# Side-chain edits in a nanobody designed against a MurR/RpiR family regulator

## The starting complex

The starting design was a nanobody (VHH) modelled against a DNA-binding transcriptional regulator of the MurR/RpiR family. All structures and binding effects are computational estimates, which experiments would have to confirm.

Target sequence: MLPFSSPQTSPSIRDLKQLIAERRIDFPALPEKAMRLLLSQPEIIAFGTLQSVARSCGVSGTTIMRLASRSGYSSFKEMKGAFRQYLISVARMNQ

Starting binder: DVQLVESGGGLVQPGGSLRLSCAASESISSLPAVAWYRQGPGEQRELVAVIMRDGSTHYADSVKGRFTISRDNAKNMVYLLMSNLRPEDTAVYYCNRGVDAPWGQGTQVTVSS

Predicted starting complex, target first:
């Protein structure tokens, strides 16, 4: 299944991590660095704004938007929502 | 690696205030975000507040208007000022630079009359 052709649900961050690990998705250098930071510290995007996330990642807001699109999200809000769910999940795993 | 150590917890009455401290072993100015989490009895760990490198902040709905996160880069400290405390704020509080970083022992906050 091609997760980016089915808009009924946002891609989960866990699924995205799997696709990245399997090299089914590639990012240019700057979006890749931003994605690695966001995966390690999802707090940045889960509760940030486009501008604050861009500043924290050291990239432009346009780069964050391109990251979202390439990851299969239709908007920054959708990507942020996926990261909020991911943060909740991984925080609970350490209980 | 930047190590973060929590302190400042204790016993406080409902309606009271308490300030938690998060001391960093190295400069915090390079950390993209520092966050406070808490885990109450029988509950899962949950986010409380985040402060970003640019100074922007975010709070869980349950603590908005009562808690304030701040940082002092010169002292390598992050603080959580807790006001109007309620029994449901009873928890072990942790500060962390990212959920995949090692968690400290935390600092216990108990709100009881």
């Amino acid at each position: 299944m091609l997760p980016f052709s089915s808009p009924q649900t946002s891609p989960s961050i866990r699924d995205l991590k799997q696709l990245i690990a399997e090299r089914r998705i590639d990012f240019p250098a700057l979006p890749e660095k931003a994605m690695r930071l966001l995966l390690s510290q999802p707090e940045i995007i889960a509760f940030g704004t486009l501008q604050s996330v861009a500043r924290s990642c050291g990239v432009s807001g346009t780069t964050i938007m391109r990251l979202a699109s390439r990851s299969g999200y239709s908007s920054f809000k959708e990507m942020k929502g996926a990261f909020r769910q991911y943060l909740i999940s991984v925080a609970r795993m350490n209980q | 690696d930047v190590q973060l150590v929590e302190s400042g917890g204790g016993l406080v009455q409902p309606g009271g205030s308490l300030r938690l401290s998060c001391a960093a072993s190295e400069s915090i100015s390079s950390l993209p975000a520092v966050a406070w989490y808490r885990q109450g009895p029988g509950e899962q760990r949950e986010l409380v507040a985040v402060i970003m490198r640019d100074g922007s902040t975010h709070y869980a709905d349950s603590v908005k208007g009562r808690f304030t996160i701040s940082r002092d880069n010169a002292k390598n400290m992050v603080y959580l000022l807790m006001s109007n405390l309620r029994p449901e704020d009873t928890a072990v509080y942790y500060c962390n630079r990212g959920v995949d970083a090692p968690w400290g022992q935390g600092t216990q906050v108990t709100v009881s009359s």

Numbering is sequential along each chain, without an antibody scheme. The binder's CDR1 lay against target Leu37, Gln41 and Ile44, CDR2 spanned target Glu43, Ile44, Phe47 and Arg55, and CDR3 reached target Gln41, Pro42, Leu87 and Val90. Framework Tyr37 and Gln44 hydrogen-bonded to target Glu43 and Arg92, respectively. Each variant was compared with the parent sequence, meaning the best design so far.

## CDR2 and its neighbouring loops

Gly55→Trp replaced a CDR2 residue with no stable target contact. The variant was predicted to keep its affinity, and the parent sequence was retained. Tryptophan found no partner either, although binder Arg45 lost a hydrogen bond to the backbone of target Asn94.

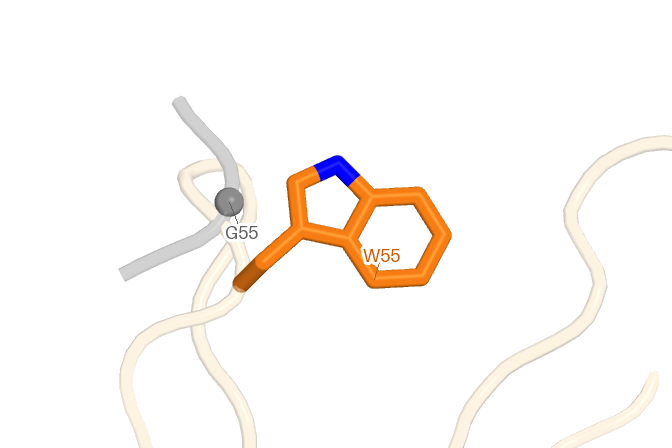
Gly55→Trp, with old side chains gray, new ones orange and target residues blue, though none is near enough to appear here. The close-ups each come from a single predicted structure, whose polar contacts are dashed; the text counts only contacts that most of the models share.

Arg53→Lys + Asp54→Lys + Gly98→Met altered an arginine grazing target Arg55 and Ser56, an aspartate salt-bridged to that Arg55, and a glycine skirting target Ser40, Gln41 and Glu43. Predicted affinity was far lower, with no reliable pose. Charge repulsion at 54 or crowding at 98 could have contributed.

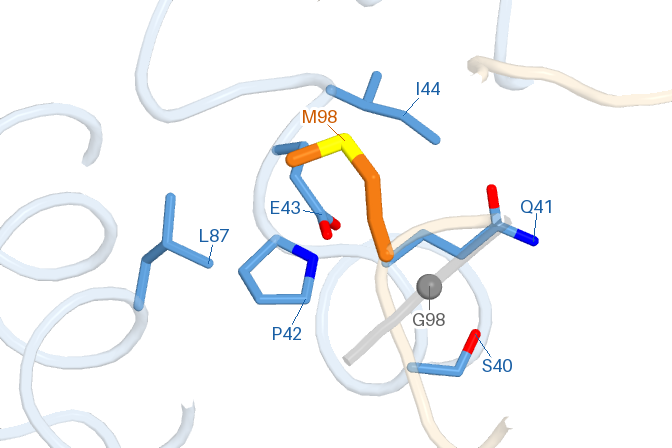
Gly98→Met overlaid on the parent's pose, near target Ser40 to Ile44.

Arg53→Gly + Asp54→Ser + Arg97→Ser changed the same CDR2 pair and a CDR3 residue linked to target Gln41 by a backbone hydrogen bond. It rendered the binder less potent in the model. No dependable pose emerged to show which edit mattered.

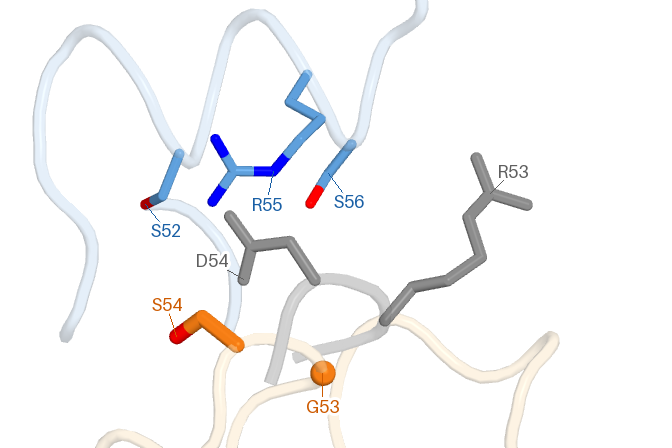
Asp54→Ser and Arg53→Gly beside target Ser52, Arg55 and Ser56.

## CDR1 and CDR3 around target Glu43

Ala33→Leu enlarged a CDR1 residue that only brushed target Gln41 and Ile44. Computed binding was greatly reduced. The complex could not be placed confidently, leaving the loss unexplained.

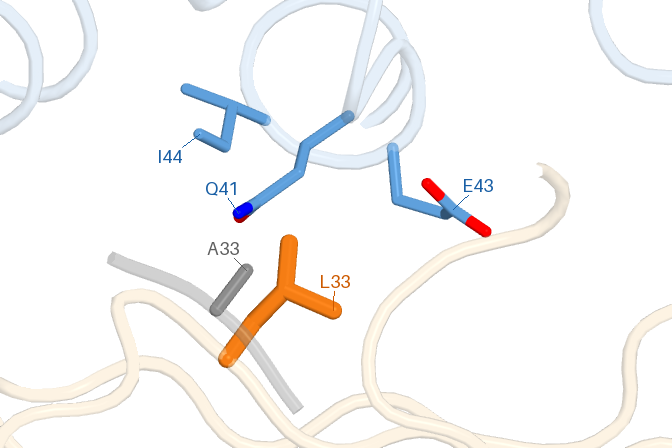
Ala33→Leu near target Gln41, Glu43 and Ile44.

Ser29→Arg + Ala33→Leu + Asp100→Leu combined that edit with changes to a non-contacting CDR1 serine and a CDR3 aspartate grazing target Ser40. The result was a predicted improvement in binding, and this became the parent sequence. Leu33 packed against target Glu43 and Ile44, and Leu100 against target Ser40 and Val90, while Arg29 stayed unengaged. Binder Val99 gained target Glu43 and Ala91, though Pro32 lost target Leu37. Since Leu33 alone had fared poorly, its effect apparently depended on its companions, perhaps because leucine suited the nonpolar Val90 better than aspartate did.

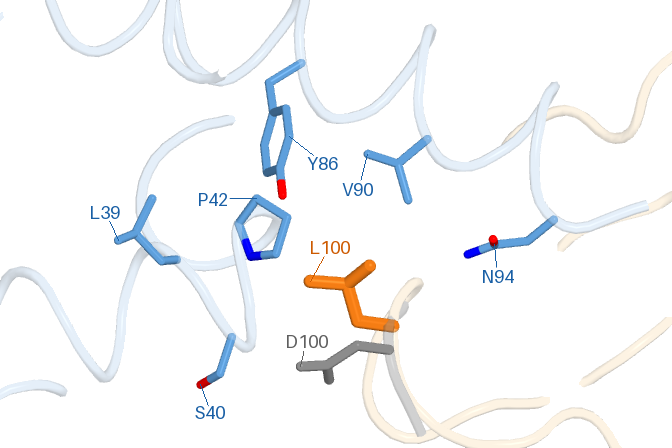
Asp100→Leu among target Leu39, Ser40, Pro42, Tyr86, Val90 and Asn94.

Leu33→Met + Gly98→Lys + Val99→Thr changed the new CDR1 leucine, the glycine bordering target Glu43, and the valine nestled among target Pro42, Glu43, Leu87, Val90 and Ala91. This binder was predicted to bind far more weakly and lacked a reliable pose. Threonine's hydroxyl may have suited that largely nonpolar pocket poorly, but its effect was not isolated.

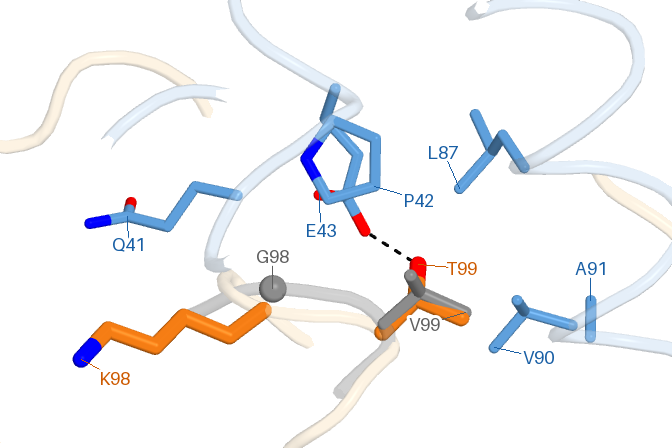
Val99→Thr and Gly98→Lys near target Pro42, Glu43, Leu87 and Val90.

Arg29→Ser + Leu33→Ile + Leu100→Asp restored two starting residues and reshaped the side chain resting on target Glu43 and Ile44. The variant lost predicted affinity. Ile33 kept only target Glu43, Asp100 touched target Ser40 but no longer Val90, and binder Arg97 lost its bond to target Gln41. Reduced hydrophobic packing was a plausible cause.

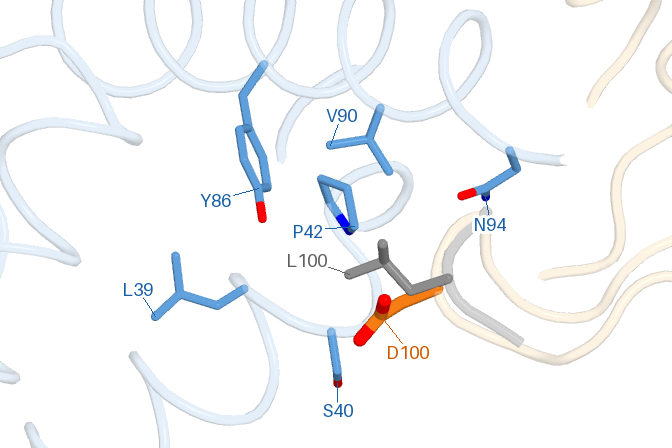
Leu100→Asp near target Ser40, Pro42 and Val90.

Leu33→Arg + His58→Ile + Arg97→Leu replaced residues contacting, in turn, target Glu43 and Ile44, Phe47, and Gln41. Computed affinity was much lower, and no pose was trustworthy. Any attraction between Arg33 and target Glu43 was apparently insufficient.

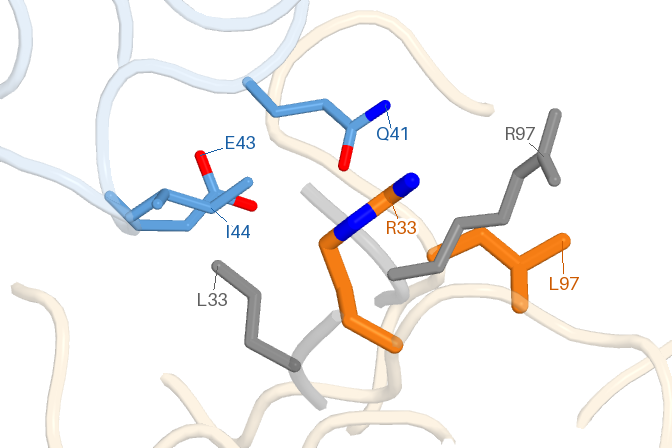
Leu33→Arg and Arg97→Leu beside target Gln41, Glu43 and Ile44.

Pro32→Trp + Arg97→Ile + Val99→Met changed two partners of target Gln41 and the valine in the nonpolar pocket. The edits made the binder far less potent in the model, with no settled pose. Added bulk at 32 or 99 may have prevented a close fit.

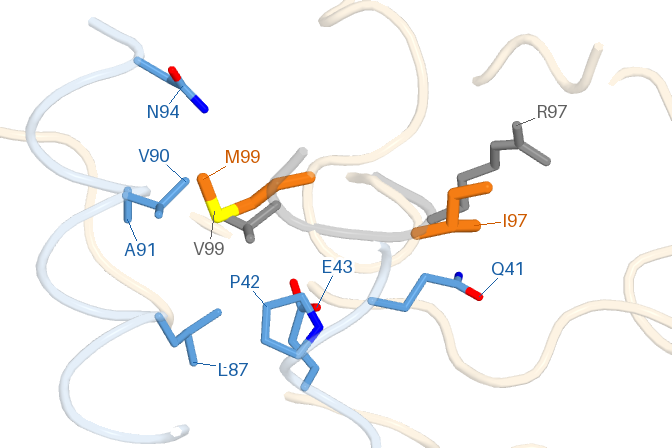
Val99→Met and Arg97→Ile overlaid on the parent's pose, near target Gln41, Pro42, Leu87 and Val90.

## The surface from target Leu37 to Ser56

Val50→Tyr enlarged a CDR2 residue resting against target Phe47. Predicted binding fell sharply. No reliable pose remained, suggesting too little room for a second aromatic ring.

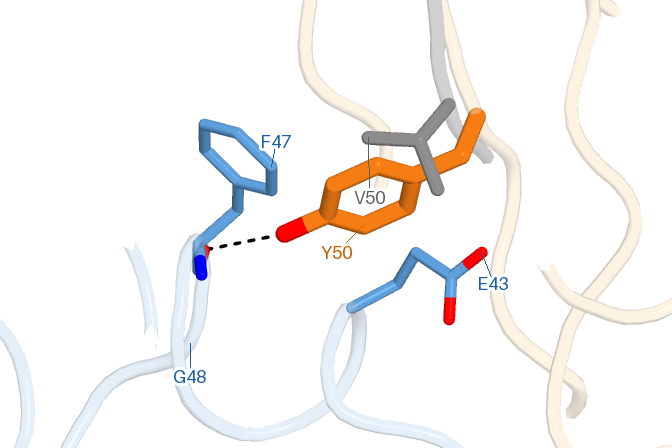
Val50→Tyr near target Glu43, Phe47 and Gly48.

Asp54→Ser, now alone, replaced the salt-bridge partner of target Arg55. It produced essentially no shift in predicted binding, and the parent sequence stayed. Serine made no lasting contact, so the bridge seemed to contribute little, as is common for solvent-exposed charge pairs.

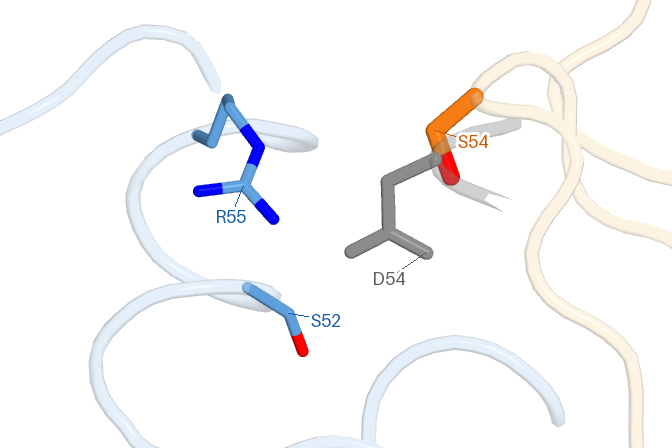
Asp54→Ser beside target Ser52 and Arg55.

Pro32→Phe changed a CDR1 residue that by then touched only target Gln41. This binder was predicted to bind more strongly and became the parent sequence. The ring packed against target Leu37, Gln41, Ile44 and Ser56, probably covering hydrophobic surface that proline had left open.

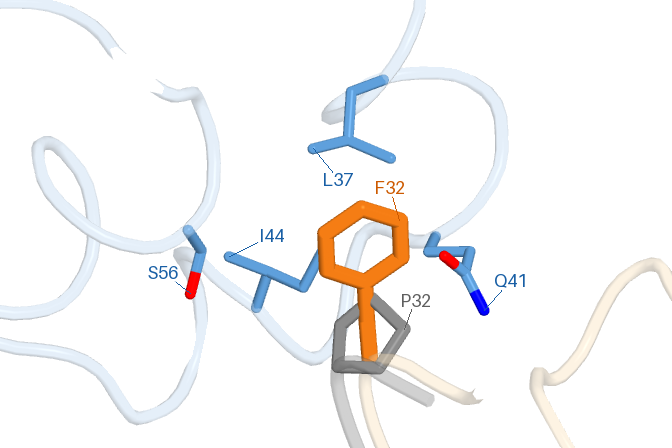
Pro32→Phe among target Leu37, Gln41, Ile44 and Ser56.

Gly55→Trp + Gly98→Ser + Ala101→Gly altered two non-contacting positions and the CDR3 glycine next to target Glu43. The variant gained predicted affinity, and all three edits were carried forward. Ser98 hydrogen-bonded to the backbone of target Ser40, while Trp55 and Gly101 stayed unengaged. That bond offered a plausible explanation, although Ser98 was never tested alone.

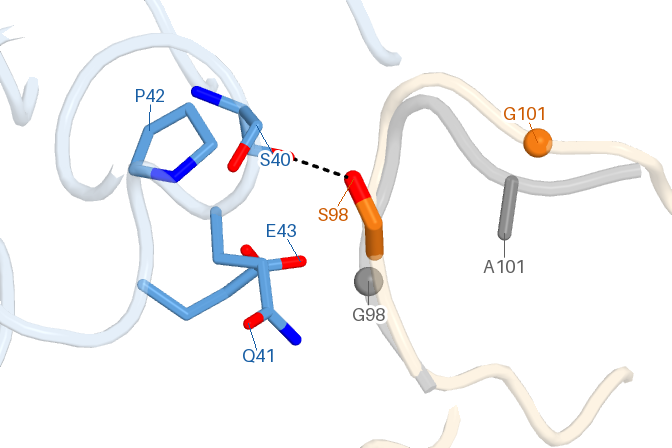
Gly98→Ser and Ala101→Gly near target Ser40, Gln41, Pro42 and Glu43.

His58→Val replaced a CDR2 ring lying against target Phe47. Predicted affinity was far lower, with no dependable pose. The shorter, branched valine probably could not reproduce the ring-to-ring packing.

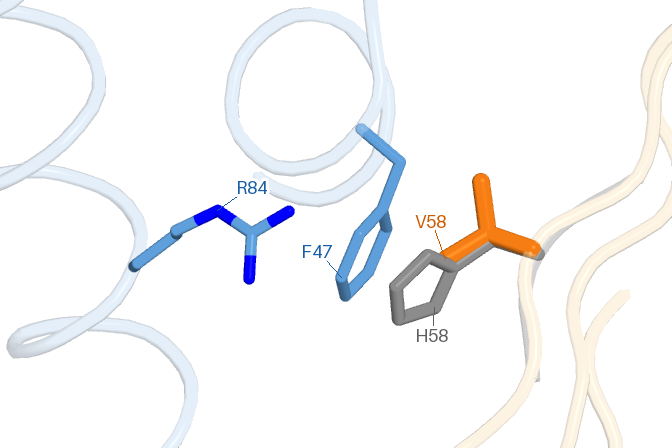
His58→Val overlaid on the parent's pose, near target Phe47 and Arg84.

Phe32→Ile exchanged the ring covering target Leu37, Ile44 and Ser56 for an aliphatic side chain. It left the binder much less potent in the model. The pose changed, placing Ile32 against target Glu43, Phe47 and Leu87, which suggested that the original site needed a suitable shape as well as hydrophobicity.

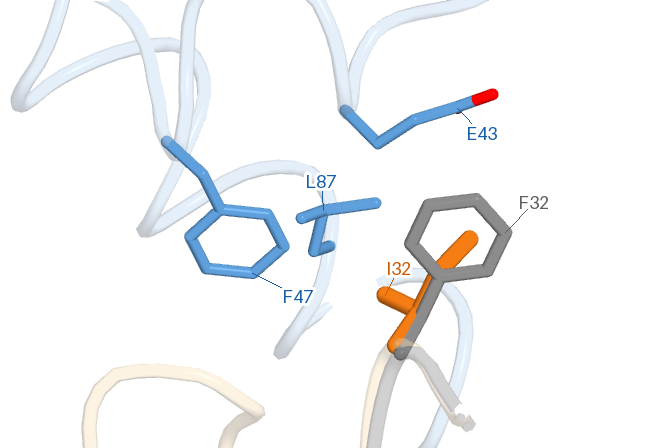
Phe32→Ile near target Glu43, Phe47 and Leu87, with the parent overlaid on the new pose.

## The CDR3 pocket and CDR2

Leu33→Arg + Val99→Leu + Leu100→Ile changed the residues packed against target Ile44, the Pro42 and Leu87 pocket, and Val90, respectively. Computed binding was greatly reduced, and no reliable pose was found. A charge beside Ile44 or altered branching in CDR3 could have been responsible.

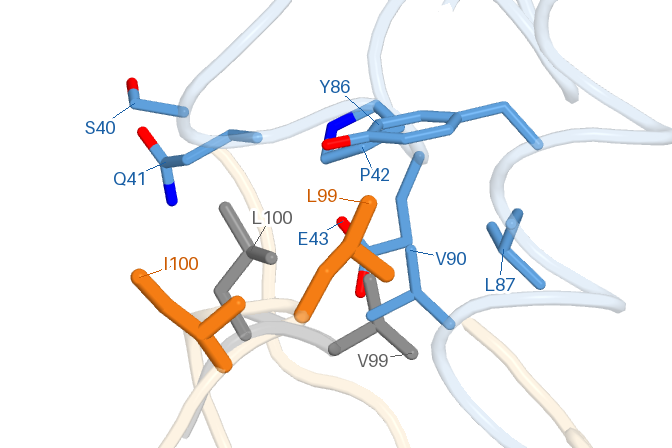
Val99→Leu and Leu100→Ile overlaid on the parent's pose, near target Ser40, Pro42, Leu87 and Val90.

Arg53→Ile replaced a CDR2 residue with no persistent target contact. A steep decline in predicted binding followed, without a convincing pose. The contacts did not explain this, though arginine may have supported the loop's conformation.

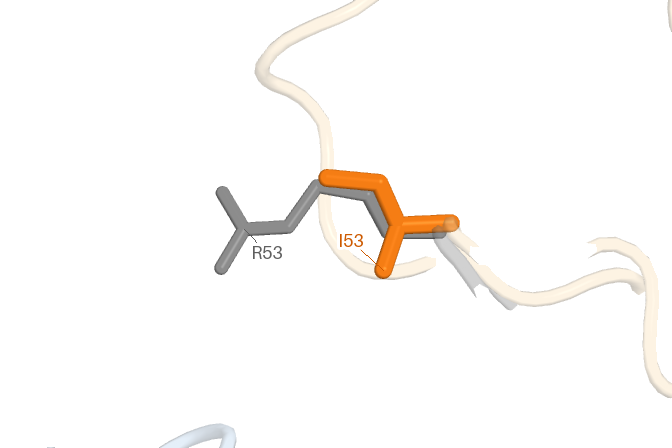
Arg53→Ile overlaid on the parent's pose, with no target residue close enough to draw.

Met52→Pro changed a CDR2 residue packed against target Ile44. This binder was predicted to bind far more weakly. Proline merely grazed target Ser56, and binder Phe32, Tyr37 and Arg97 lost their contacts with target Ser56, Ala91 and Gln41, respectively. Its short ring and restricted backbone probably disturbed the wider fit.

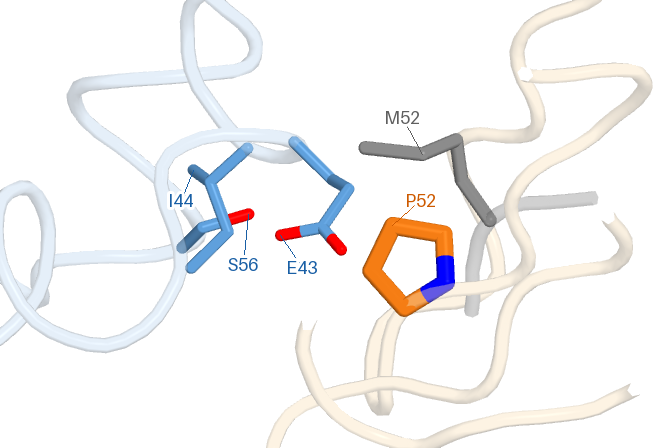
Met52→Pro near target Glu43, Ile44 and Ser56.

## The final complex and the target's preferences

The best design carried Ser29→Arg + Pro32→Phe + Ala33→Leu + Gly55→Trp + Gly98→Ser + Asp100→Leu + Ala101→Gly. Its predicted binding was far better than the starting design's, with moderate confidence in the modelled interface.

Final binder: DVQLVESGGGLVQPGGSLRLSCAASESIRSLFLVAWYRQGPGEQRELVAVIMRDWSTHYADSVKGRFTISRDNAKNMVYLLMSNLRPEDTAVYYCNRSVLGPWGQGTQVTVSS

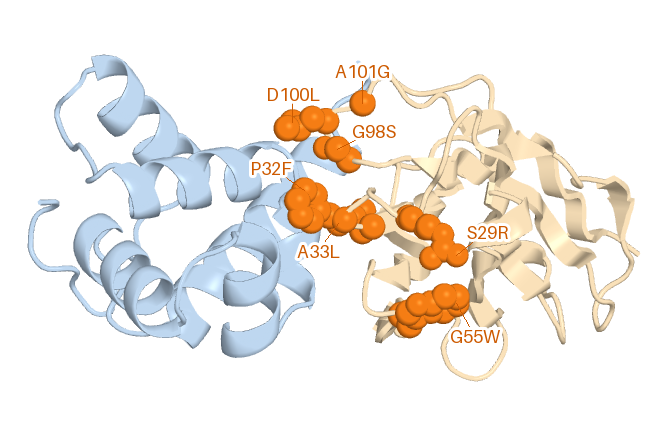
The final complex, with the target pale blue, the binder pale orange and side chains differing from the start as orange spheres.

The predictions favored shape-matched hydrophobic packing. Target Ile44 was best covered by binder Phe32, Leu33 and Met52, although leucine at 33 succeeded only alongside other edits. Target Phe47 favored a compact valine at binder position 50 and a histidine ring at 58, beside framework Leu47. In CDR3, the preferred arrangement placed Val99 among target Pro42, Leu87, Val90 and Ala91, Leu100 against target Val90, and a small hydrogen-bonding serine at 98. Binder Tyr37, Gln44 and Arg97 supplied hydrogen bonds to target Glu43, Arg92 and Gln41, whereas the salt bridge from binder Asp54 appeared dispensable.

The predictions disfavored isoleucine at binder positions 32 and 53, tyrosine at 50, proline at 52 and valine at 58. Arginine at 33, long side chains at 98 and replacements of Arg97 or Val99 also accompanied predicted losses, but only in combinations, so the case for avoiding each was less certain.